# Designing a minibinder against elongation factor P

The binder covers a patch of strands and loops on bacterial elongation factor P, where tyrosine, leucine and methionine side chains lie among amide and acidic groups.

Target sequence: MIKTDQFRKRLKIEIDGEPYVMVDVDFVRPGKGQGFVRTKLKNLMSGSTVERTFKSNETAKPASVSDNDMQFLYDDGTEFTFMNMQTYDQVAITRETLGDAVNYLYENMIVSVSFFNEMPIGVEVPNFVELEITECEPGIKGNSATNTMKPAIVSSGYRLNVPLFVDQNEWIRIDTRTGDYVERCKRPEGR

Starting binder, 63 residues: SLEEIRRQLEALYREARERGDEKLVRFLEYIFGLFDEGEIDEAEAEGYRRAAEEYRRRMLARQ

The predicted pose of the binder on its target:
Amino acid sequence: MIKTDQFRKRLKIEIDGEPYVMVDVDFVRPGKGQGFVRTKLKNLMSGSTVERTFKSNETAKPASVSDNDMQFLYDDGTEFTFMNMQTYDQVAITRETLGDAVNYLYENMIVSVSFFNEMPIGVEVPNFVELEITECEPGIKGNSATNTMKPAIVSSGYRLNVPLFVDQNEWIRIDTRTGDYVERCKRPEGR
Amino acid sequence: SLEEIRRQLEALYREARERGDEKLVRFLEYIFGLFDEGEIDEAEAEGYRRAAEEYRRRMLARQ
């Protein structure tokens, strides 16, 4: 059990059988009377944020959240199957649980999957991924090509904006934290 | 043994090609690449064999 004086950003606790992470913690000490801690909690399963106030000396149950390296094997468009690289057990992860990570997946990619009580609750991809452009307007040259963007689709089906000079079938690096184009790149080895 | 697992995967591969299951074919080709590199152990190979068999089962059940 965790006491309120240990509360901090990123602390994970369990309330009513659901995992939360503290996104904000505010310690309040009135001139007289009992102190308390105001928290903003993000539910790790639903993504919803709620505010919760704890009295000094209240306790919170720590949430048991683990991360495992897993390899993306295949999907049917709705469920995505991953294999644990330590145990070789398989788990199916829904598109809802994947969230934005679905935009960056490619065959045999290794990702980090977060579990709460053996239930997958989230997927983290590398900060940068390289993907091939499958659809975009032909690249153009000239002074306007440096600051003007056009829509493109990459091999995962993700749509993003790229500079006008980028061509179809080129490989690009994407920042997965923002979803933004970073640069053109060479085709990765084994891809 | 790795040799027995390899043979089982090869049988799956032949069937997948005959049925035109392109995703399973690509997955099995990836696995054969791991065998060719010589860095796959028996536990890992069995994990991949079970994954390929489960995929096959799901695809057949959809027909």
């Amino acid at each position: 059990m965790i006491k309120t004086d240990q509360f901090r950003k990123r602390l994970k606790i369990e309330i009513d059988g659901e995992p939360y992470v503290m996104v904000d913690v505010d310690f309040v000490r009135p001139g007289k009377g009992q102190g308390f801690v105001r928290t903003k909690l993000k539910n790790l399963m639903s993504g919803s944020t709620v505010e919760r106030t704890f009295k000094s000396n209240e306790t919170a149950k720590p949430a048991s959240v683990s991360d495992n390296d897993m390899q993306f094997l295949y999907d049917d468009g709705t469920e995505f199957t991953f294999m644990n690289m330590q145990t070789y057990d398989q788990v199916a992860i829904t598109r809802e649980t994947l969230g934005d990570a679905v935009n960056y997946l490619y065959e045999n990619m290794i990702v980090s999957v977060s579990f709460f009580n053996e239930m997958p609750i989230g997927v983290e991809v590398p900060n940068f991924v390289e993907l091939e452009i499958t659809e975009c307007e032909p690249g153009i040259k000239g002074n306007s090509a440096t600051n003007t963007m056009k829509p493109a689709i990459v091999s995962s089906g993700y749509r993003l904006n790229v500079p006008l000079f980028v061509d179809q079938n080129e490989w690009i690096r994407i920042d997965t934290r923002t979803g933004d184009y970073v640069e053109r790149c060479k085709r990765p080895e084994g891809r | 043994s790795l040799e027995e697992i390899r043979r089982q995967l090869e049988a799956l591969y032949r069937e997948a090609r005959e049925r035109g299951d392109e995703k399973l074919v690509r997955f099995l080709e990836y696995i054969f690449g791991l065998f060719d590199e010589g860095e796959i152990d028996e536990a890992e190979a069995e994990g991949y064999r079970r994954a390929a068999e489960e995929y096959r089962r799901r695809m057949l059940a959809r027909q």

All structures and binding effects described here are predictions, not measurements.

On binder helix 2, K23 hydrogen-bonds to the backbone of target D75, R26 pairs with target E107, and F27 rests on target L73. Binder Y30 and, from helix 3, Y48 both hydrogen-bond to target Q71. Helix 3 also sets E44, Y55 and R62 against target Y88, Y74 and D76, respectively. Each candidate makes replacements in the template, the best binder so far, and is compared with it.

## 1. A43E/Y48F

By the model, A43E/Y48F is far less likely to bind and is discarded. In the template, A43 grazes target Y88, while Y48 bonds to target Q71 and covers M83. The candidate has no reliable placement. The added charge, the missing hydroxyl or both could be responsible.

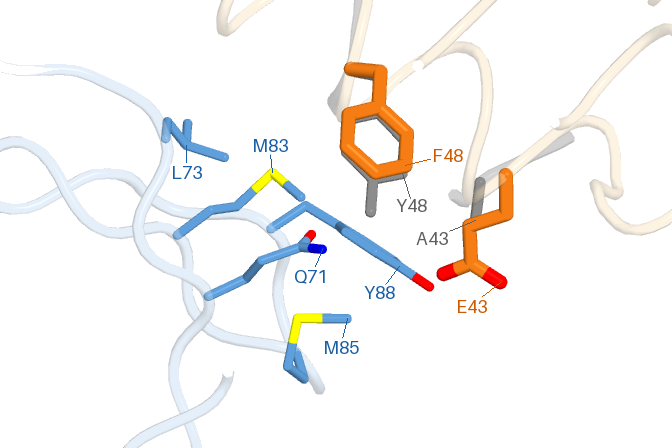
A43E/Y48F near target Q71, M83 and Y88, with old side chains gray, new ones orange and target residues blue. Throughout, dashed lines are the polar contacts of just the one model drawn; some don't hold up in repeat predictions, and the text doesn't count them.

## 2. E44Y/G47Y

E44Y/G47Y makes predicted binding much less likely, so the template stands. On helix 3, E44 leans on target Y88, and G47 skims target M83 and Y88. The model cannot place the candidate confidently, perhaps because two added rings crowd this close approach.

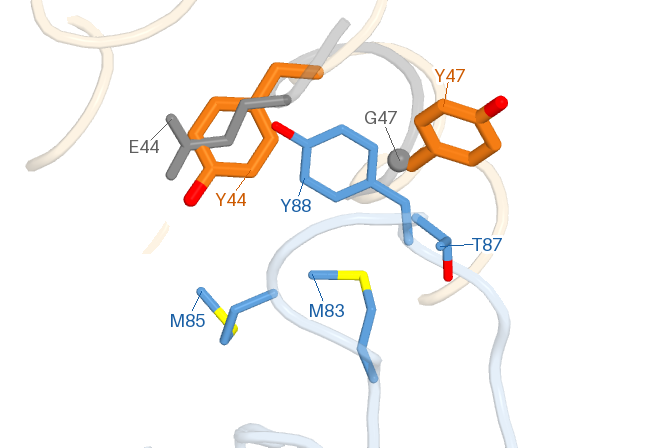
E44Y/G47Y beside target M83, M85 and Y88.

## 3. K23Q/R62K

K23Q/R62K is about as likely to bind, by the model, and is not adopted. Q23 keeps the bond to the target's D75 backbone and adds contact with its Y74, while K62 preserves the salt bridge to target D76. Elsewhere, the binder gains contacts with target Y74 but loses Y30's packing against target Q71.

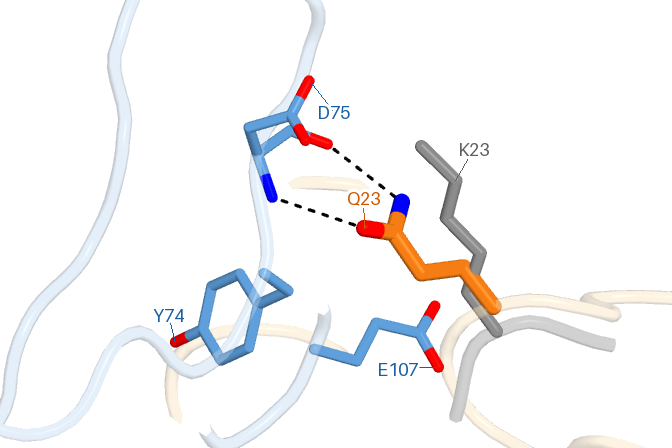
K23Q with target Y74, D75 and E107.

## 4. L28T/E44Q

The model finds L28T/E44Q more likely to bind, and it becomes the template. Position 28 on helix 2 has no persistent target contact before or after. Q44 lies against target Y88 as E44 did, now joined by binder A43, while binder F27 and A51 engage target Y74. A neutral amide may suit the aromatic neighbour better than a charge, but neither replacement is tested alone.

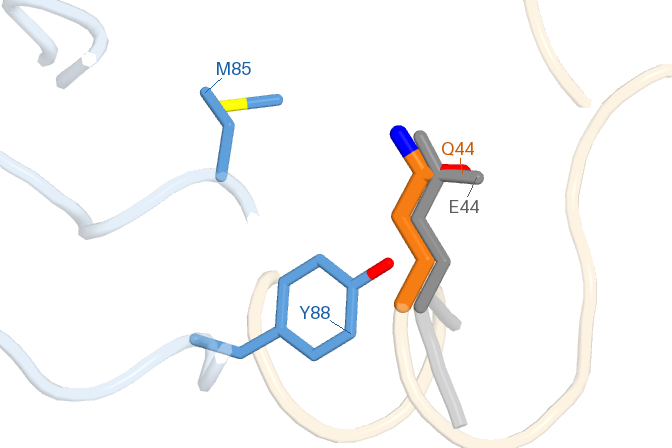
E44Q beside target M85 and Y88.

## 5. A51W

With A51W, modelled binding is far less likely, and alanine stays. A51 on helix 3 sits close enough to hydrogen-bond to target Y74 through its own backbone. Tryptophan yields no dependable complex, probably because its bulky ring cannot fit there.

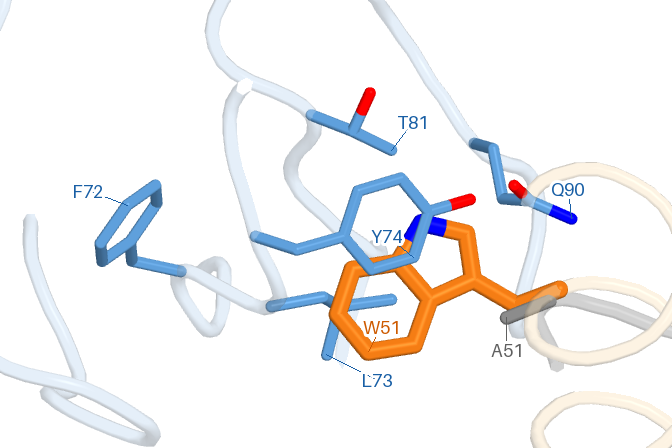
A51W laid onto the template's pose, near target L73, Y74 and Q90.

## 6. R58P

R58P is dropped as much less likely to bind, by the model. R58 forms salt bridges with target D76 and E79 and a hydrogen bond with target T81, whereas the candidate finds no convincing position. Proline cannot supply those interactions and may also distort helix 3.

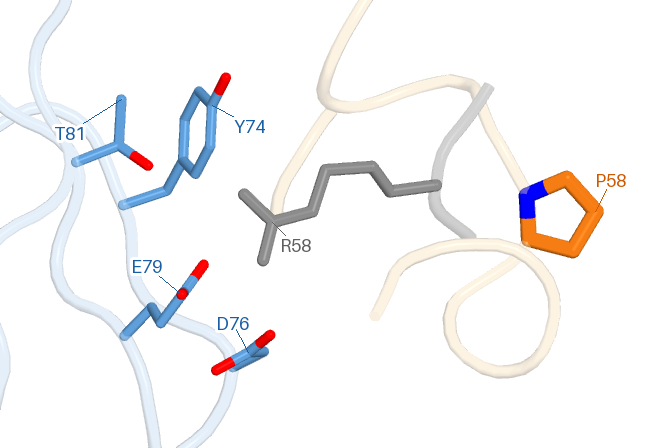
R58P laid onto the template's pose, near target D76, E79 and T81.

## 7. F27L

F27L raises the predicted likelihood of binding and is carried forward. The phenylalanine on helix 2 presses against target L73 and Y74, while leucine only brushes L73. Binder R26 gains packing against target E107, and binder A51 loses its bond to target Y74. A smaller side chain may let the helix settle differently, though the contacts do not clearly explain the gain.

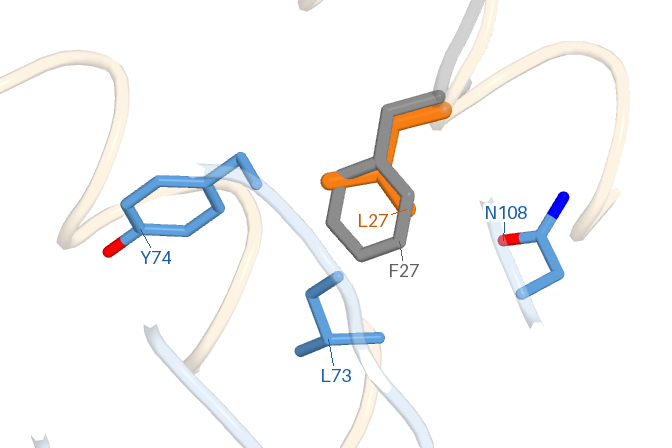
F27L with target L73, Y74 and N108.

## 8. Q44V/R58L

The model makes Q44V/R58L far less likely to bind, leaving the template unchanged. Q44 rests on target Y88, while R58 now only grazes target Y74, E79 and T81. No trustworthy arrangement emerges for the candidate. Valine is a poor helix former and leucine removes a positive charge near acidic groups, so either could contribute.

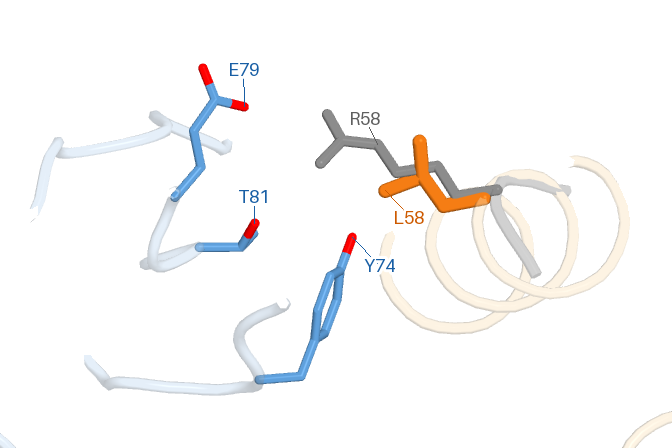
R58L laid onto the template's pose, near target Y74, E79 and T81.

## 9. E54Q

E54Q leaves the modelled chance of binding essentially unchanged and is not kept. E54 on helix 3 lightly touches target Y74 and Q90, and the new glutamine hydrogen-bonds to that Q90. Such a bond may do little more than replace one with water.

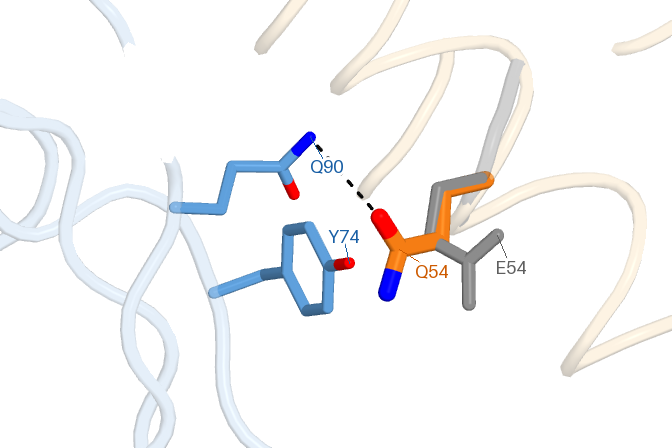
E54Q beside target Y74 and Q90.

## 10. K23H/R26N

Binding is predicted to be much less likely for K23H/R26N, which is set aside. The binder loses K23's bond to the target's D75 backbone, along with R26's salt bridge and packing with target E107. Both new residues merely skim E107. Reach and positive charge seem useful here, although the two effects cannot be separated.

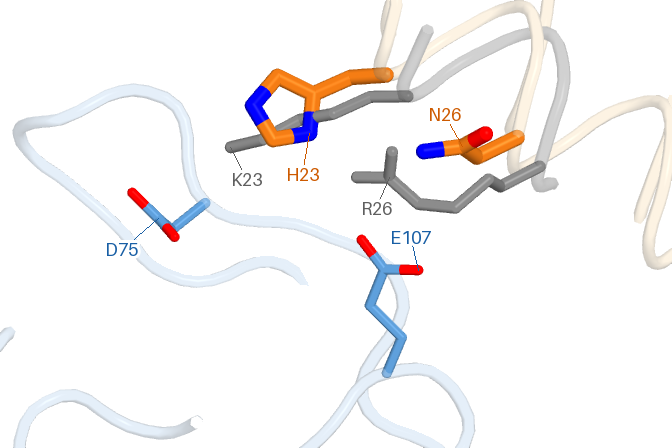
K23H/R26N with target D75 and E107.

## 11. A51R/R58K

A51R/R58K is far less likely to bind in the model, so the template holds. A51 nestles against target Q90, and R58 has only glancing contacts. The candidate cannot be positioned reliably. Since lysine preserves the charge at 58, crowding at 51 is the likelier cause, as with A51W.

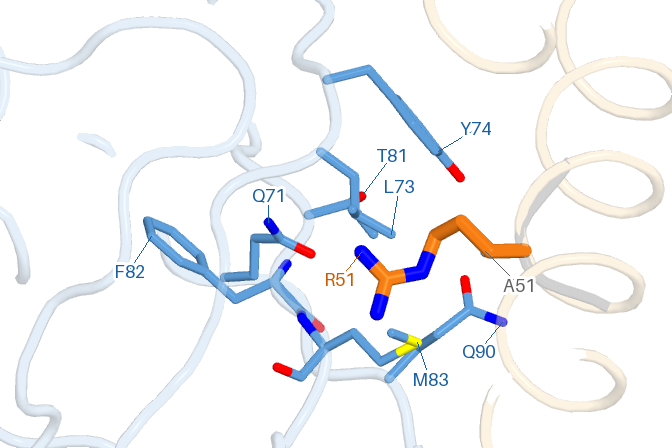
A51R laid onto the template's pose, near target Y74, M83 and Q90.

## 12. Q44M/Y55R

Q44M/Y55R is more likely to bind, by the model, and takes over as template. M44 keeps the contact with target Y88. R55 lies along target Y74 as tyrosine did, but adds a bond to it from its own backbone and another to the target's D75 backbone. Binder L27, Y48 and R50 gain contacts with target Y74, L73 and the Y88 backbone, respectively. Methionine's nonpolar surface and arginine's reach may both help.

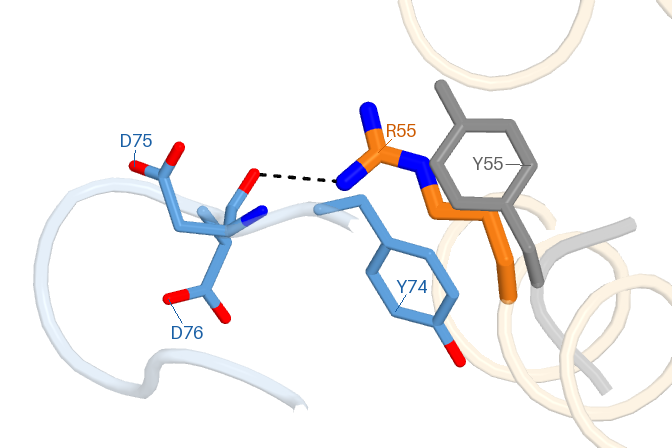
Y55R with target Y74, D75 and D76.

## 13. R7A/Y30F

The predicted likelihood of binding holds level with R7A/Y30F, and neither replacement is retained. Position 7 on helix 1 makes no lasting target contact either way. F30 still rests on target N108 but loses the bond to target Q71, suggesting that this hydroxyl is dispensable.

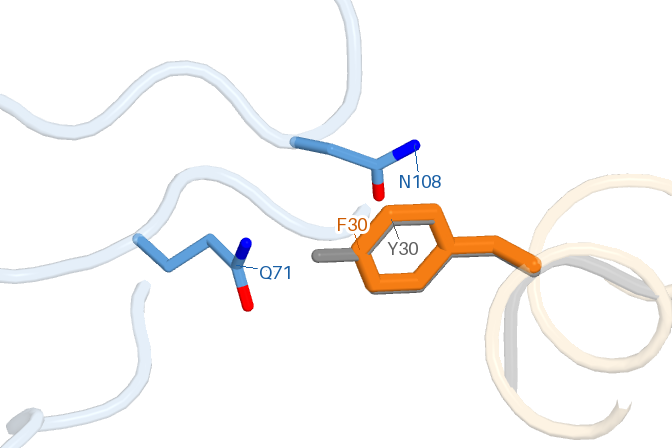
Y30F beside target Q71 and N108.

## 14. R17E/R58K

By the model, R17E/R58K is roughly as likely to bind as the template, which stays. Neither residue at 17 on helix 1 steadily meets the target. K58 keeps the salt bridge that R58 now makes with target E79. This tolerance strengthens the case against A51R in candidate 11.

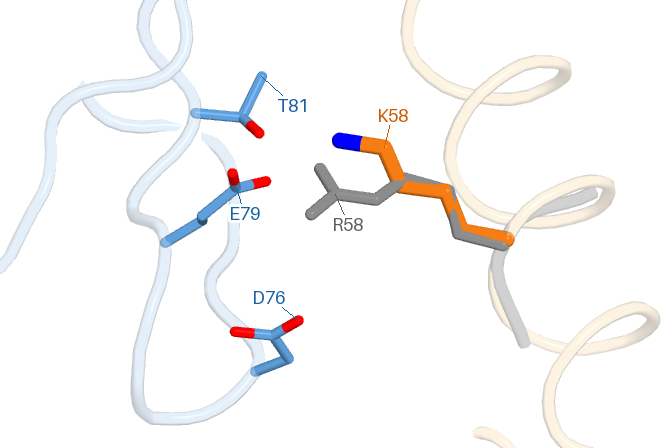
R58K with target D76, E79 and T81.

## 15. Y48F/R55Y

Y48F/R55Y comes out less likely to bind in the model and is rejected. F48 still covers target L73 and M83 but cannot bond to target Q71. Y55 stays against target Y74 without R55's hydrogen bonds. Binder L27, R50 and A51 also lose contacts, though Y30 gains packing. Because R55Y undoes part of an earlier improvement, the cost of Y48F alone is unknown.

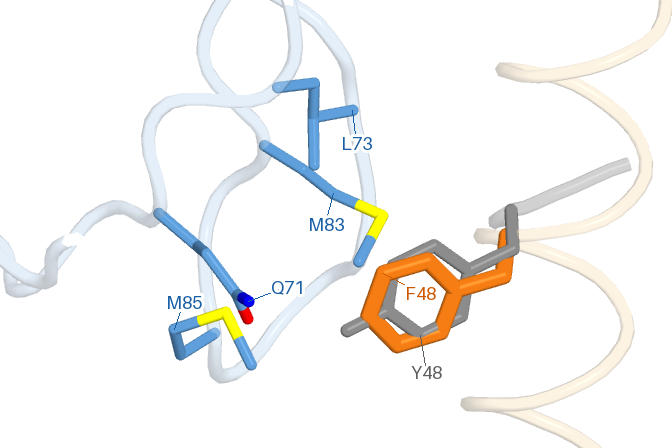
Y48F beside target Q71, L73 and M83.

## The resulting design

Candidate 12 is the best overall, carrying F27L/L28T/E44M/Y55R relative to the start. By the model, it is far more likely to bind than the starting binder, and its interface is predicted with confidence.

Final sequence: SLEEIRRQLEALYREARERGDEKLVRLTEYIFGLFDEGEIDEAMAEGYRRAAEERRRRMLARQ

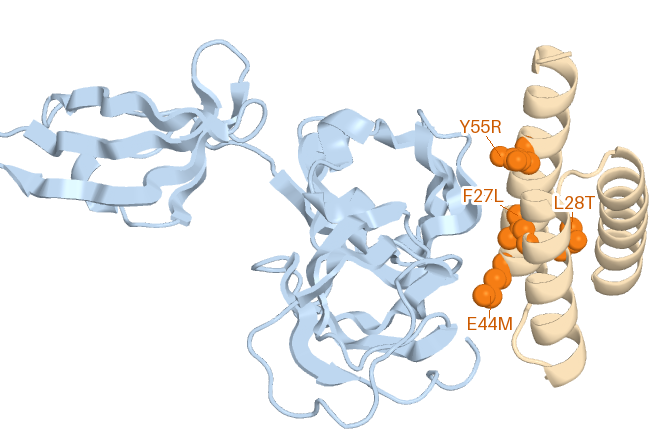
The final complex, with the target pale blue, the binder pale orange and side chains that differ from the start as orange spheres.

## What this target wants

On binder helix 2, the predictions favor long, positive side chains at 23 and 26, facing target D75 and E107, and leucine over phenylalanine at 27. Either tyrosine or phenylalanine serves at 30.

On binder helix 3, they favor a neutral, unbranched residue at 44 against target Y88, tyrosine at 48 beside target Q71, L73 and M83, and arginine at 55 along target Y74 and D75. These preferences all rest on paired replacements. Position 51 appears to need a small residue such as alanine, while 58 accepts arginine or lysine opposite target E79.

The predictions argue against bulk at 51 and proline at 58. With less certainty about the individual cause, they also disfavor A43E/Y48F, E44Y/G47Y, Q44V/R58L and K23H/R26N.